# Designing a minibinder for a ParB-like nuclease domain

The target is a ParB-like nuclease domain from Pseudomonadota.

Target sequence: MIKPMITQIFQSVGATLNPESPPLISCQKHLDMNVVRNKMAHFQVFVVRVHDVELRGKRYWLVVDGHHNLAAALLSGKPIKWKEPPRKYQNIMKKYTASELEHFLIQNVTDSPHFYVATGRTVMELL

Starting binder: MIEFKSDKEFEEFEEELFSNPPENALSFVLFMIGNADEGYRERFEEIAEELEERVLRKLQAEAQ

The two are predicted to dock like this:
């Protein structure tokens, strides 16, 4: 029963996530540990902004803002408040068709291929 | 990505990481594997394995 317990641990670590939410992914590797430490010391709840989007037939929550907040929440175990993308981001995205948005998001990564936040593994179908 | 200026800086980070509850540290490290400097990725994977073992032992002890 060790495997089910390990699976339960990973799901439990994501307990601050909405269990009905799509897989959480990111394409930003850069983190400054001093920022993470400062956030852990000063905040009790962490805002992370996600884009709920379908890419190549599968639905994801793509982290678009709050990467350091996410890291701080994971390490501290403190709750995450999930919010929609910033208004500026939303206004830009409204200019694209669904197909154009999909192409843009798959092609335009920050500093990493898309990866699953819960496991650190690359989202192979988005390469 | 997280970058370390020296092996000493990485070791201090590792100590800090293990000072946290192992389930929290594990969640953070799994996120960090996707963010890791290429030079430390193998070390991060080893740390994740150790953290998994610690979390498992903790859960088994609590179930007893």
């Amino acid at each position: 029963m060790i495997k089910p317990m390990i699976t339960q641990i990973f799901q439990s670590v994501g307990a601050t996530l909405n269990p009905e939410s799509p897989p959480l992914i990111s394409c930003q590797k850069h983190l400054d540990m001093n920022v993470v430490r400062n956030k852990m010391a000063h905040f009790q709840v962490f805002v992370v902004r996600v884009h709920d989007v379908e890419l190549r037939g599968k639905r994801y929550w793509l982290v678009v803002d709050g990467h350091h907040n996410l890291a701080a929440a994971l390490l501290s175990g403190k709750p995450i408040k999930w919010k929609e993308p910033p208004r500026k981001y939303q206004n830009i995205m409204k200019k694209y068709t669904a197909s154009e948005l999909e192409h843009f998001l798959i092609q335009n990564v920050t500093d990493s291929p898309h990866f699953y936040v819960a496991t650190g593994r690359t989202v192979m179908e988005l390469l | 990505m997280i970058e370390f200026k020296s092996d000493k800086e990485f070791e201090e980070f590792e100590e800090e990481l293990f000072s946290n509850p192992p389930e929290n540290a594990l969640s953070f490290v799994l996120f960090m594997i996707g963010n890791a400097d290429e030079g430390y990725r193998e070390r991060f994977e080893e740390i994740a394995e150790e953290l998994e073992e610690r979390v498992l032992r903790k859960l088994q002890a609590e179930a007893q």

All structures here are computer models, and every effect on binding is predicted from them rather than measured.

## The binder's N-terminal loop and helix 2

Q: Does I2->F make this a weaker binder?

A: Not weaker; it is predicted to be far stronger. Both side chains rest against target M33 from the binder's opening loop, and the larger aromatic ring probably covers that methionine better. F2 is carried forward.

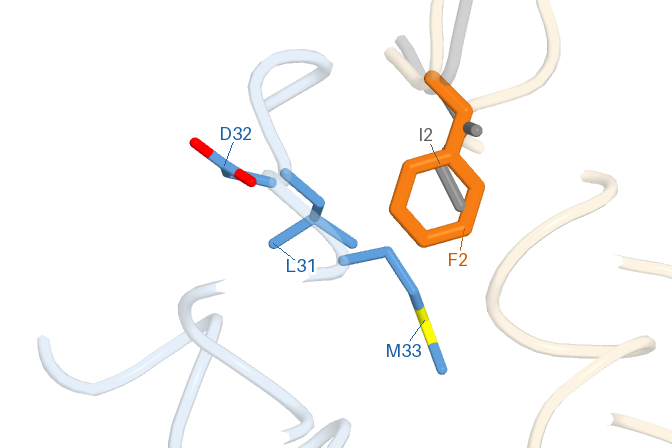
I2->F beside target L31, D32 and M33, with the old side chain gray, the new one orange and target residues blue. Only one of the repeated predictions is pictured each time, with dashes for its possible hydrogen bonds; the text counts only contacts that most of the models share.

Q: If we introduce F31->Y and I33->V, should we expect improvement?

A: No, expect a steep decline. In helix 2, binder F31 sits among hydrophobic target residues L31, L70, A71, L74, F115 and V117, while binder I33 touches target G120. The candidate cannot be placed reliably on the target, so no new contacts show what each mutation does. Neither is kept.

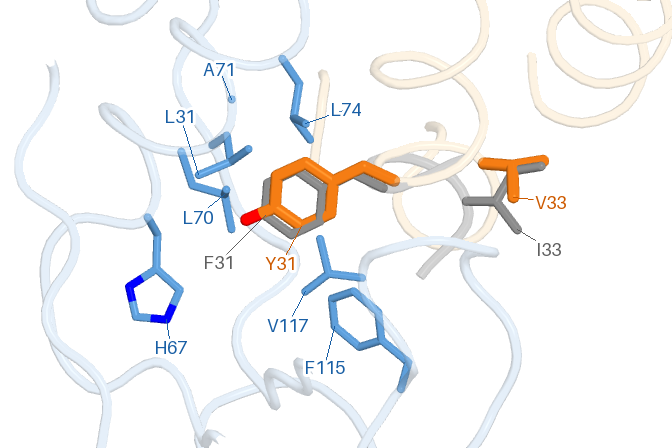
F31->Y and I33->V with target L31, H67, L70, A71, L74, F115 and V117.

Q: Are F2->M and F13->W likely to hurt the interaction?

A: Yes, they likely hurt it badly, and both are dropped. Binder F2 and F13, the latter in helix 1, share target M33. A flexible chain and a bulkier ring may spoil that joint fit, though the candidate's position is too uncertain to tell.

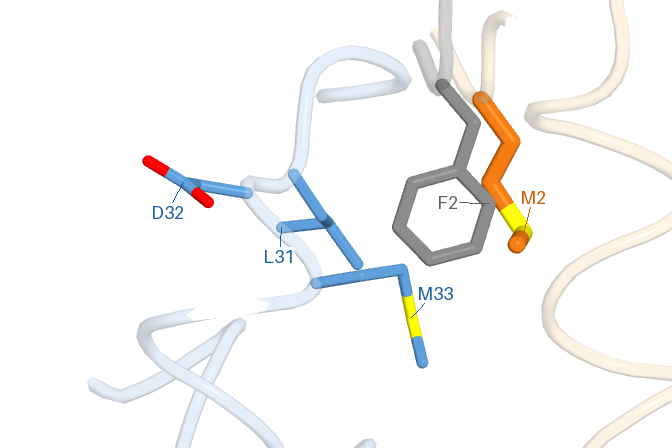
F2->M near target L31, D32 and M33.

Q: Would L30->S weaken the binder?

A: Yes, predicted binding is much weaker, with no dependable bound arrangement. Binder L30 lies against target T119, and its backbone hydrogen-bonds to that of target G120. Serine may be too short to support this pairing from the side. Leucine stays.

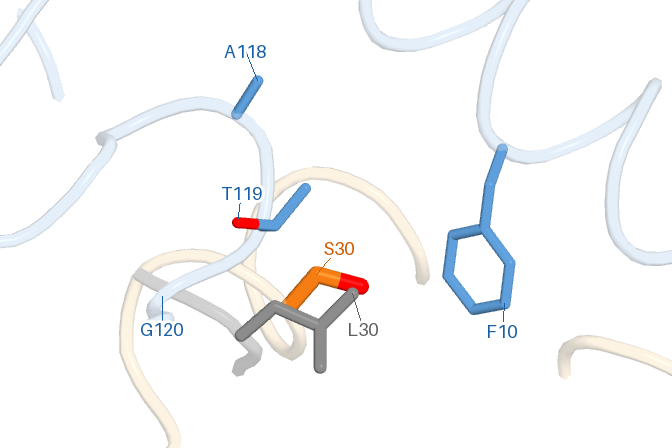
L30->S beside target F10, A118, T119 and G120.

## The end of helix 2 and its neighbours

Q: Should we expect N35->V to improve the binder?

A: Yes, improvement is expected. The asparagine touches target K29 and L31; valine touches target K29 and F115, and the backbone of binder G34 gains a hydrogen bond to that lysine. A nonpolar side chain plausibly suits the aromatic ring and the lysine's hydrocarbon stem. V35 joins the best design so far.

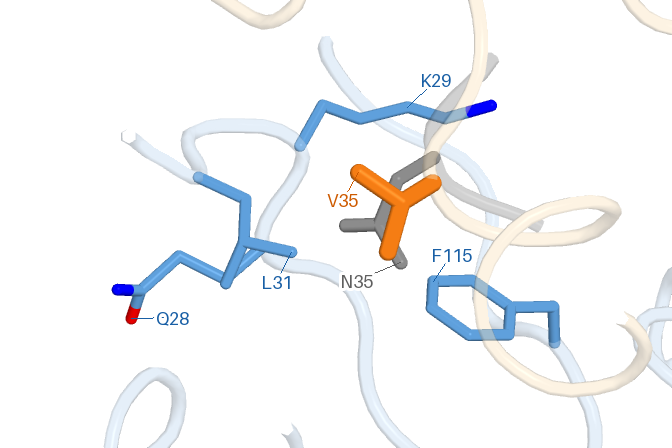
N35->V among target Q28, K29, L31 and F115.

Q: Is the interaction likely to suffer from F13->W with V35->E?

A: Yes, it likely suffers greatly, and we keep neither. No convincing complex emerges. Glutamate would bring a charge to where valine meets target F115, while tryptophan may crowd target M33. Either could be responsible.

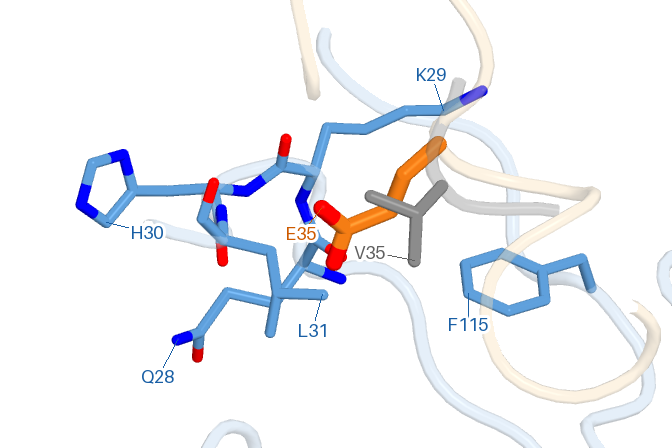
V35->E laid onto the earlier design's pose, near target K29, L31 and F115.

Q: Do M1->G and F31->Y give us a weaker binder?

A: No, a stronger one is predicted, and both are carried forward. Binder Y31 retains the ring's hydrophobic contacts, adds target L31 and hydrogen-bonds to the backbone of target H67. The binder's first residue switches its backbone hydrogen bond from target H30 to K29, and helix 3 picks up target M5 and I9. A hydroxyl with a partner may help, but the mutations share the credit. Evidently tyrosine alone does not explain the earlier decline alongside I33->V.

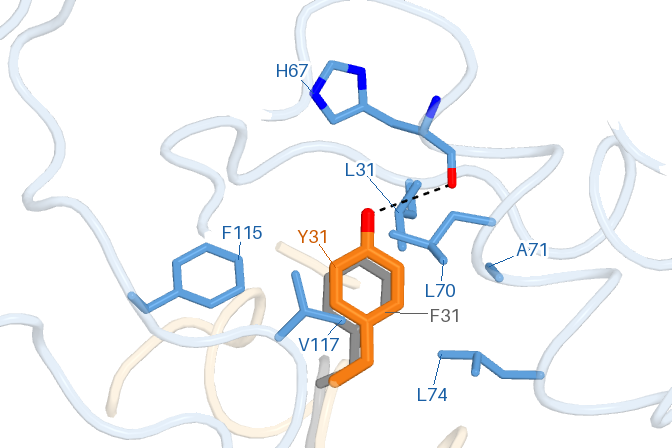
F31->Y with target H67 and surrounding L31, L70, A71, L74, F115 and V117.

Q: Would A25->F, M32->Y, V35->E and L56->H together bring an improvement?

A: No, expect a large decline; all are discarded. Binder A25 grazes target L75, binder M32 and V35 meet target L31, and binder L56 meets target M5. Extra bulk or charge could disrupt these nonpolar contacts, but the model offers no trustworthy placement to inspect.

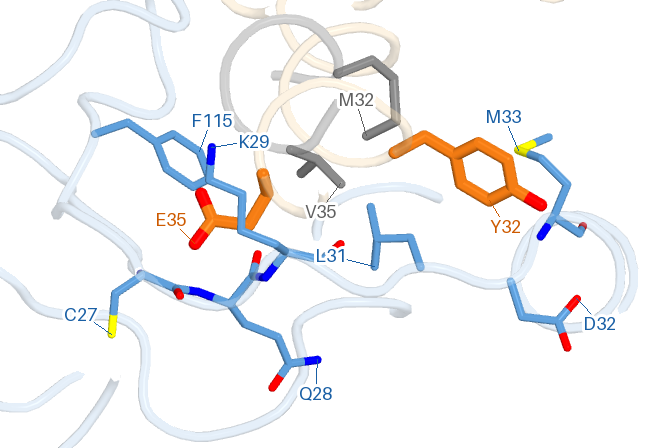
V35->E and M32->Y laid onto the earlier design's pose, near target K29, L31, M33 and F115.

Q: Are F2->I, Y31->F, I33->L and V35->N likely to do harm?

A: Yes, severe harm is predicted, so the best design so far stands. Binder position 2 loses target L31, position 31 loses its bond to target H67, position 33 nearly leaves target G120, and position 35 loses target L31 and F115. Three of these mutations restore starting residues, and the losses probably add up.

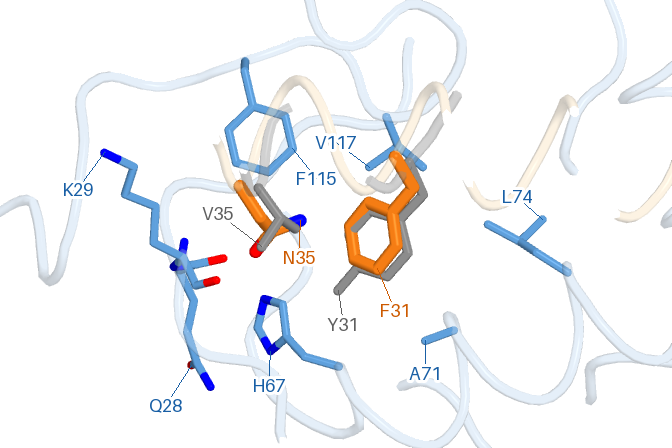
Y31->F and V35->N with target K29, H67, A71, L74, F115 and V117.

## Around target V13, L74 and L75

Q: Is the binder weaker with S27->D and E52->M?

A: Yes, far weaker by prediction, and neither is kept. Binder S27 nestles against target V13 and L74, while binder E52 in helix 3 touches target I6. Burying aspartate between nonpolar residues could be costly, although that remains an inference without a credible complex.

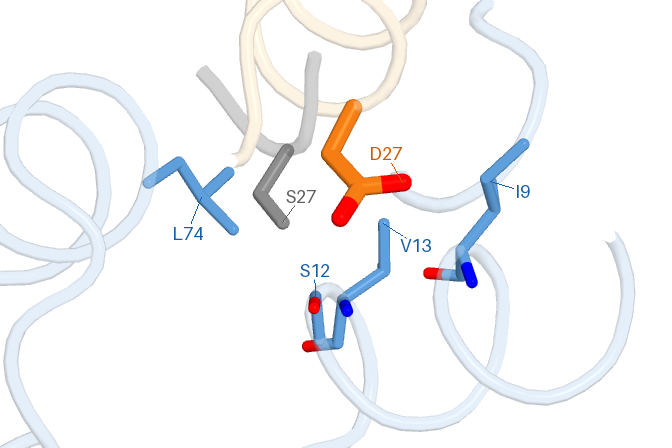
S27->D near target I9, S12, V13 and L74.

Q: If we make N20->H and I33->V, should the binder improve?

A: No, expect no meaningful change. Binder position 20, in the loop before helix 2, still leans on target L75, and the shorter binder V33 still reaches target G120. The same contacts seem to do the same job, and the pair is left behind.

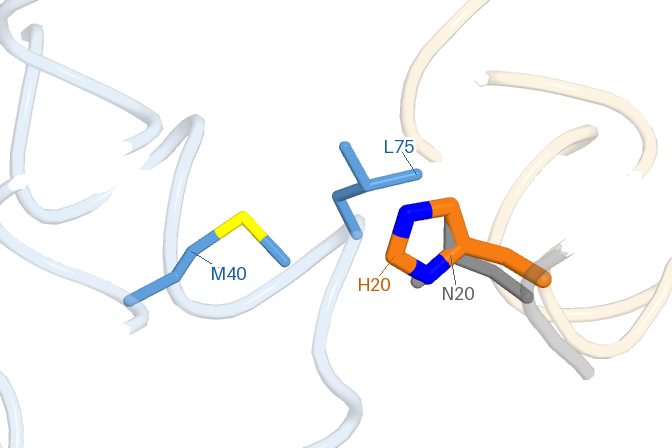
N20->H beside target M40 and L75.

Q: Might N20->F and V35->I hurt the interaction?

A: No, it probably stays about the same, and neither is adopted. Binder F20 adds target M40, binder I35 keeps valine's partners, and binder E45 forms a salt bridge with target R121. However, binder G1 loses its bond to target K29 and binder Y31 loses target L31, so gains and losses may cancel.

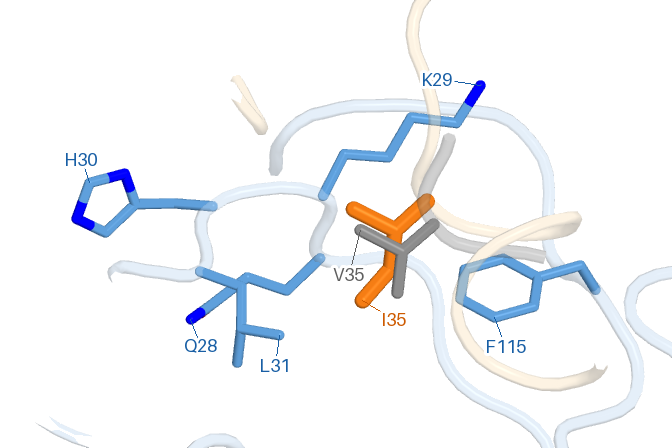
V35->I among target Q28, K29, H30, L31 and F115.

Q: Do L17->V and L56->E weaken binding?

A: Not weaker, just equivalent in the prediction, so we move on without them. Binder position 17 in helix 1 gives up a marginal touch on target L75, and binder E56 still meets target M5, perhaps through its hydrocarbon stem. Binder F28 gains target L74 and binder E45 pairs with target R121, without evident benefit.

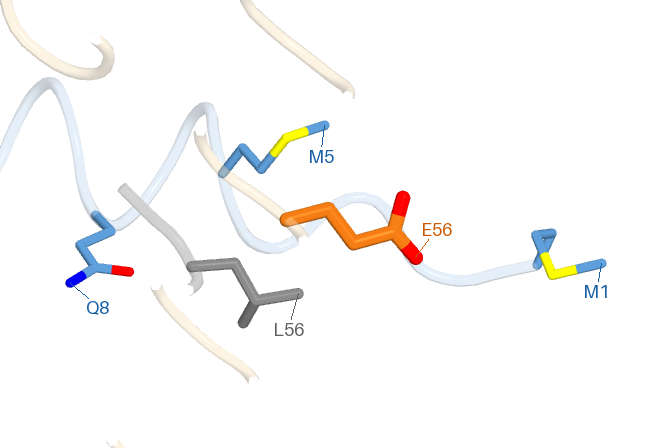
L56->E near target M1, M5 and Q8.

Q: Can we expect a better binder from S27->I?

A: No, expect a far worse one. Isoleucine keeps target V13 and L74 and even adds target F10, so the contacts alone do not explain the decline. Possibly the site is too tight to take a branched side chain without strain. Serine stays.

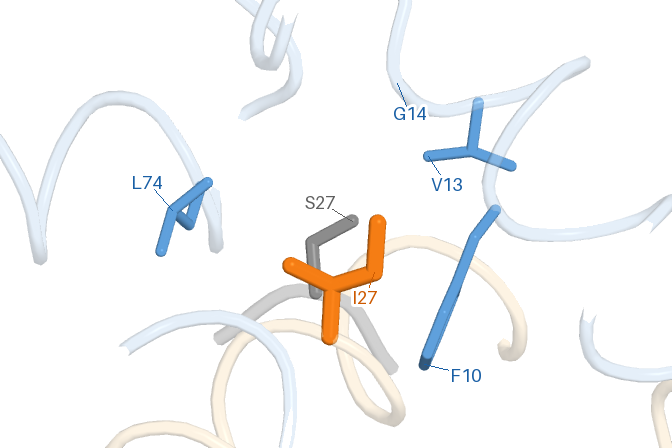
S27->I beside target F10, V13, G14 and L74.

## The middle of helix 2 and the target loop at T119

Q: Would F2->L, L30->I, Y31->E and V55->Y damage the interaction?

A: Yes, heavy damage is predicted, with no reliable binding position, and all are dropped. Glutamate in place of the ring in the target's hydrophobic pocket is the natural suspect. Yet the other mutations could disturb contacts with target M33, T119 and I9, respectively.

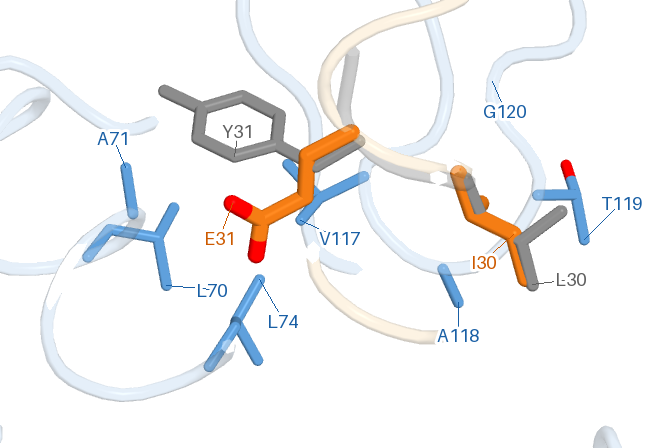
Y31->E and L30->I laid onto the earlier design's pose, near target L70, L74, V117 and T119.

Q: Does pairing L30->N with L56->E leave a weaker binder?

A: No, modelled binding is about equal, and the pair is not retained. Binder N30 loses target F10 but hydrogen-bonds to the backbone of target A118, while holding target T119 and G120. Its amide may reach where serine could not. Meanwhile, binder helix 3 lets go of target M5 and I9.

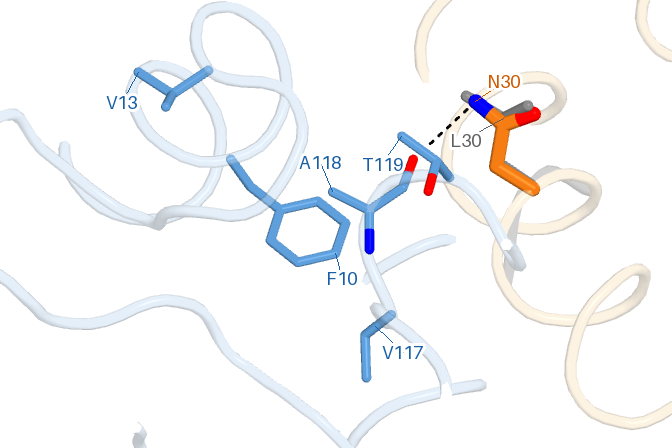
L30->N with target F10, V13, V117, A118 and T119.

Q: If we combine L17->V, N20->H, L30->N and G39->S, should we expect a gain?

A: Yes, a gain is expected, and all are carried forward. Binder H20 and N30 hydrogen-bond to the target backbone at L75 and A118, respectively, and binder F28 gains target L74. Binder V17 and S39 make no lasting contact. The new bonds are a plausible cause, though H20 and N30 have each appeared in candidates that made no difference, so neither earns the credit alone.

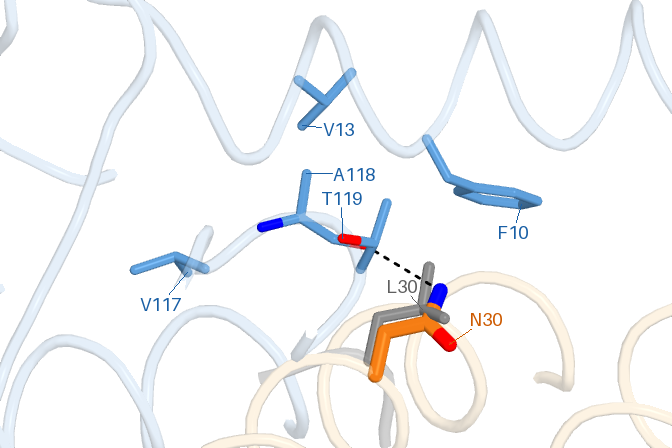
L30->N near target F10, V117, A118 and T119.

Q: Are E23->I, A25->Q, Y31->F and E52->K likely to hurt?

A: Yes, they likely hurt a great deal, and none is kept. Binder I23 gains target V13, and binder N24 bonds to the backbone of target L75 and S76, while binder Q25 and K52 have no steady partner. Binder F31 cannot make tyrosine's bond to target H67, and binder F28 loses target L74. Those losses may outweigh the gains, but the cause is not isolated.

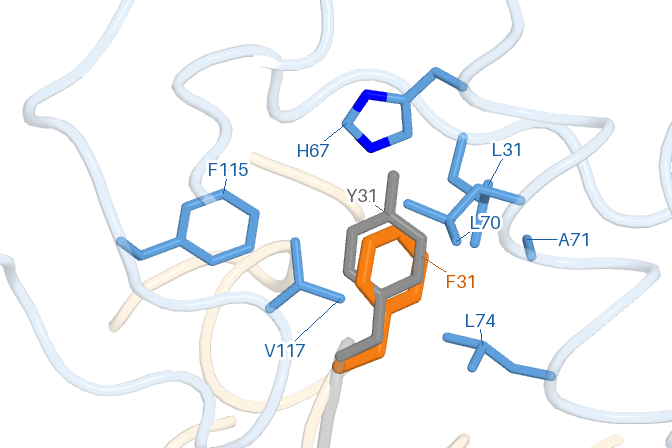
Y31->F among target L31, H67, L70, A71, L74, F115 and V117.

## The whole interface

The best design overall carries M1->G, I2->F, L17->V, N20->H, L30->N, F31->Y, N35->V and G39->S, and is predicted to bind far better than the starting binder.

Final sequence: GFEFKSDKEFEEFEEEVFSHPPENALSFVNYMIGVADESYRERFEEIAEELEERVLRKLQAEAQ

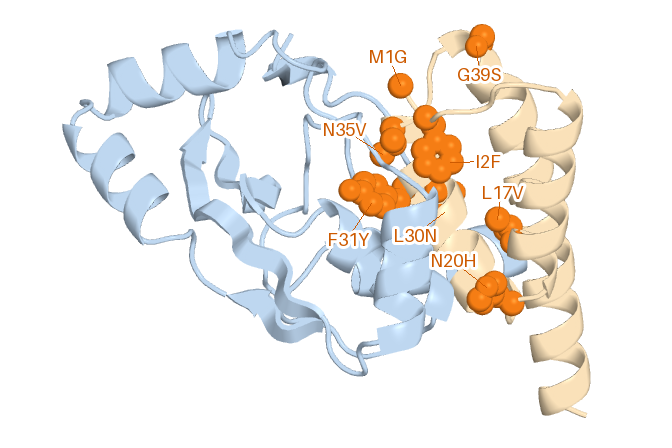
The final complex, with the target pale blue, the binder pale orange and side chains that differ from the start as orange spheres.

The predictions favor an aromatic centre on binder helix 2: F28 against target M33, A71, L74 and L75, and Y31 in the hydrophobic pocket, bonded to the backbone of target H67. Nearby, they favor phenylalanine at binder position 2, sharing target M33 with binder F13, and a branched nonpolar residue at binder position 35, against target K29 and F115.

Around that centre, they favor a combination that includes polar side chains reaching the target's backbone, namely binder H20 and N30, although leucine also serves at 30. Binder E16 retains its salt bridge with target R37, but no candidate tests it. Binder positions 17 and 56 appear more forgiving.

The clearest things to avoid in the binder are isoleucine at 27, where small serine is preferred, and serine at 30. Tryptophan at 13 and acidic residues at 27, 31 or 35 also look unfavorable, though they appear only alongside other mutations.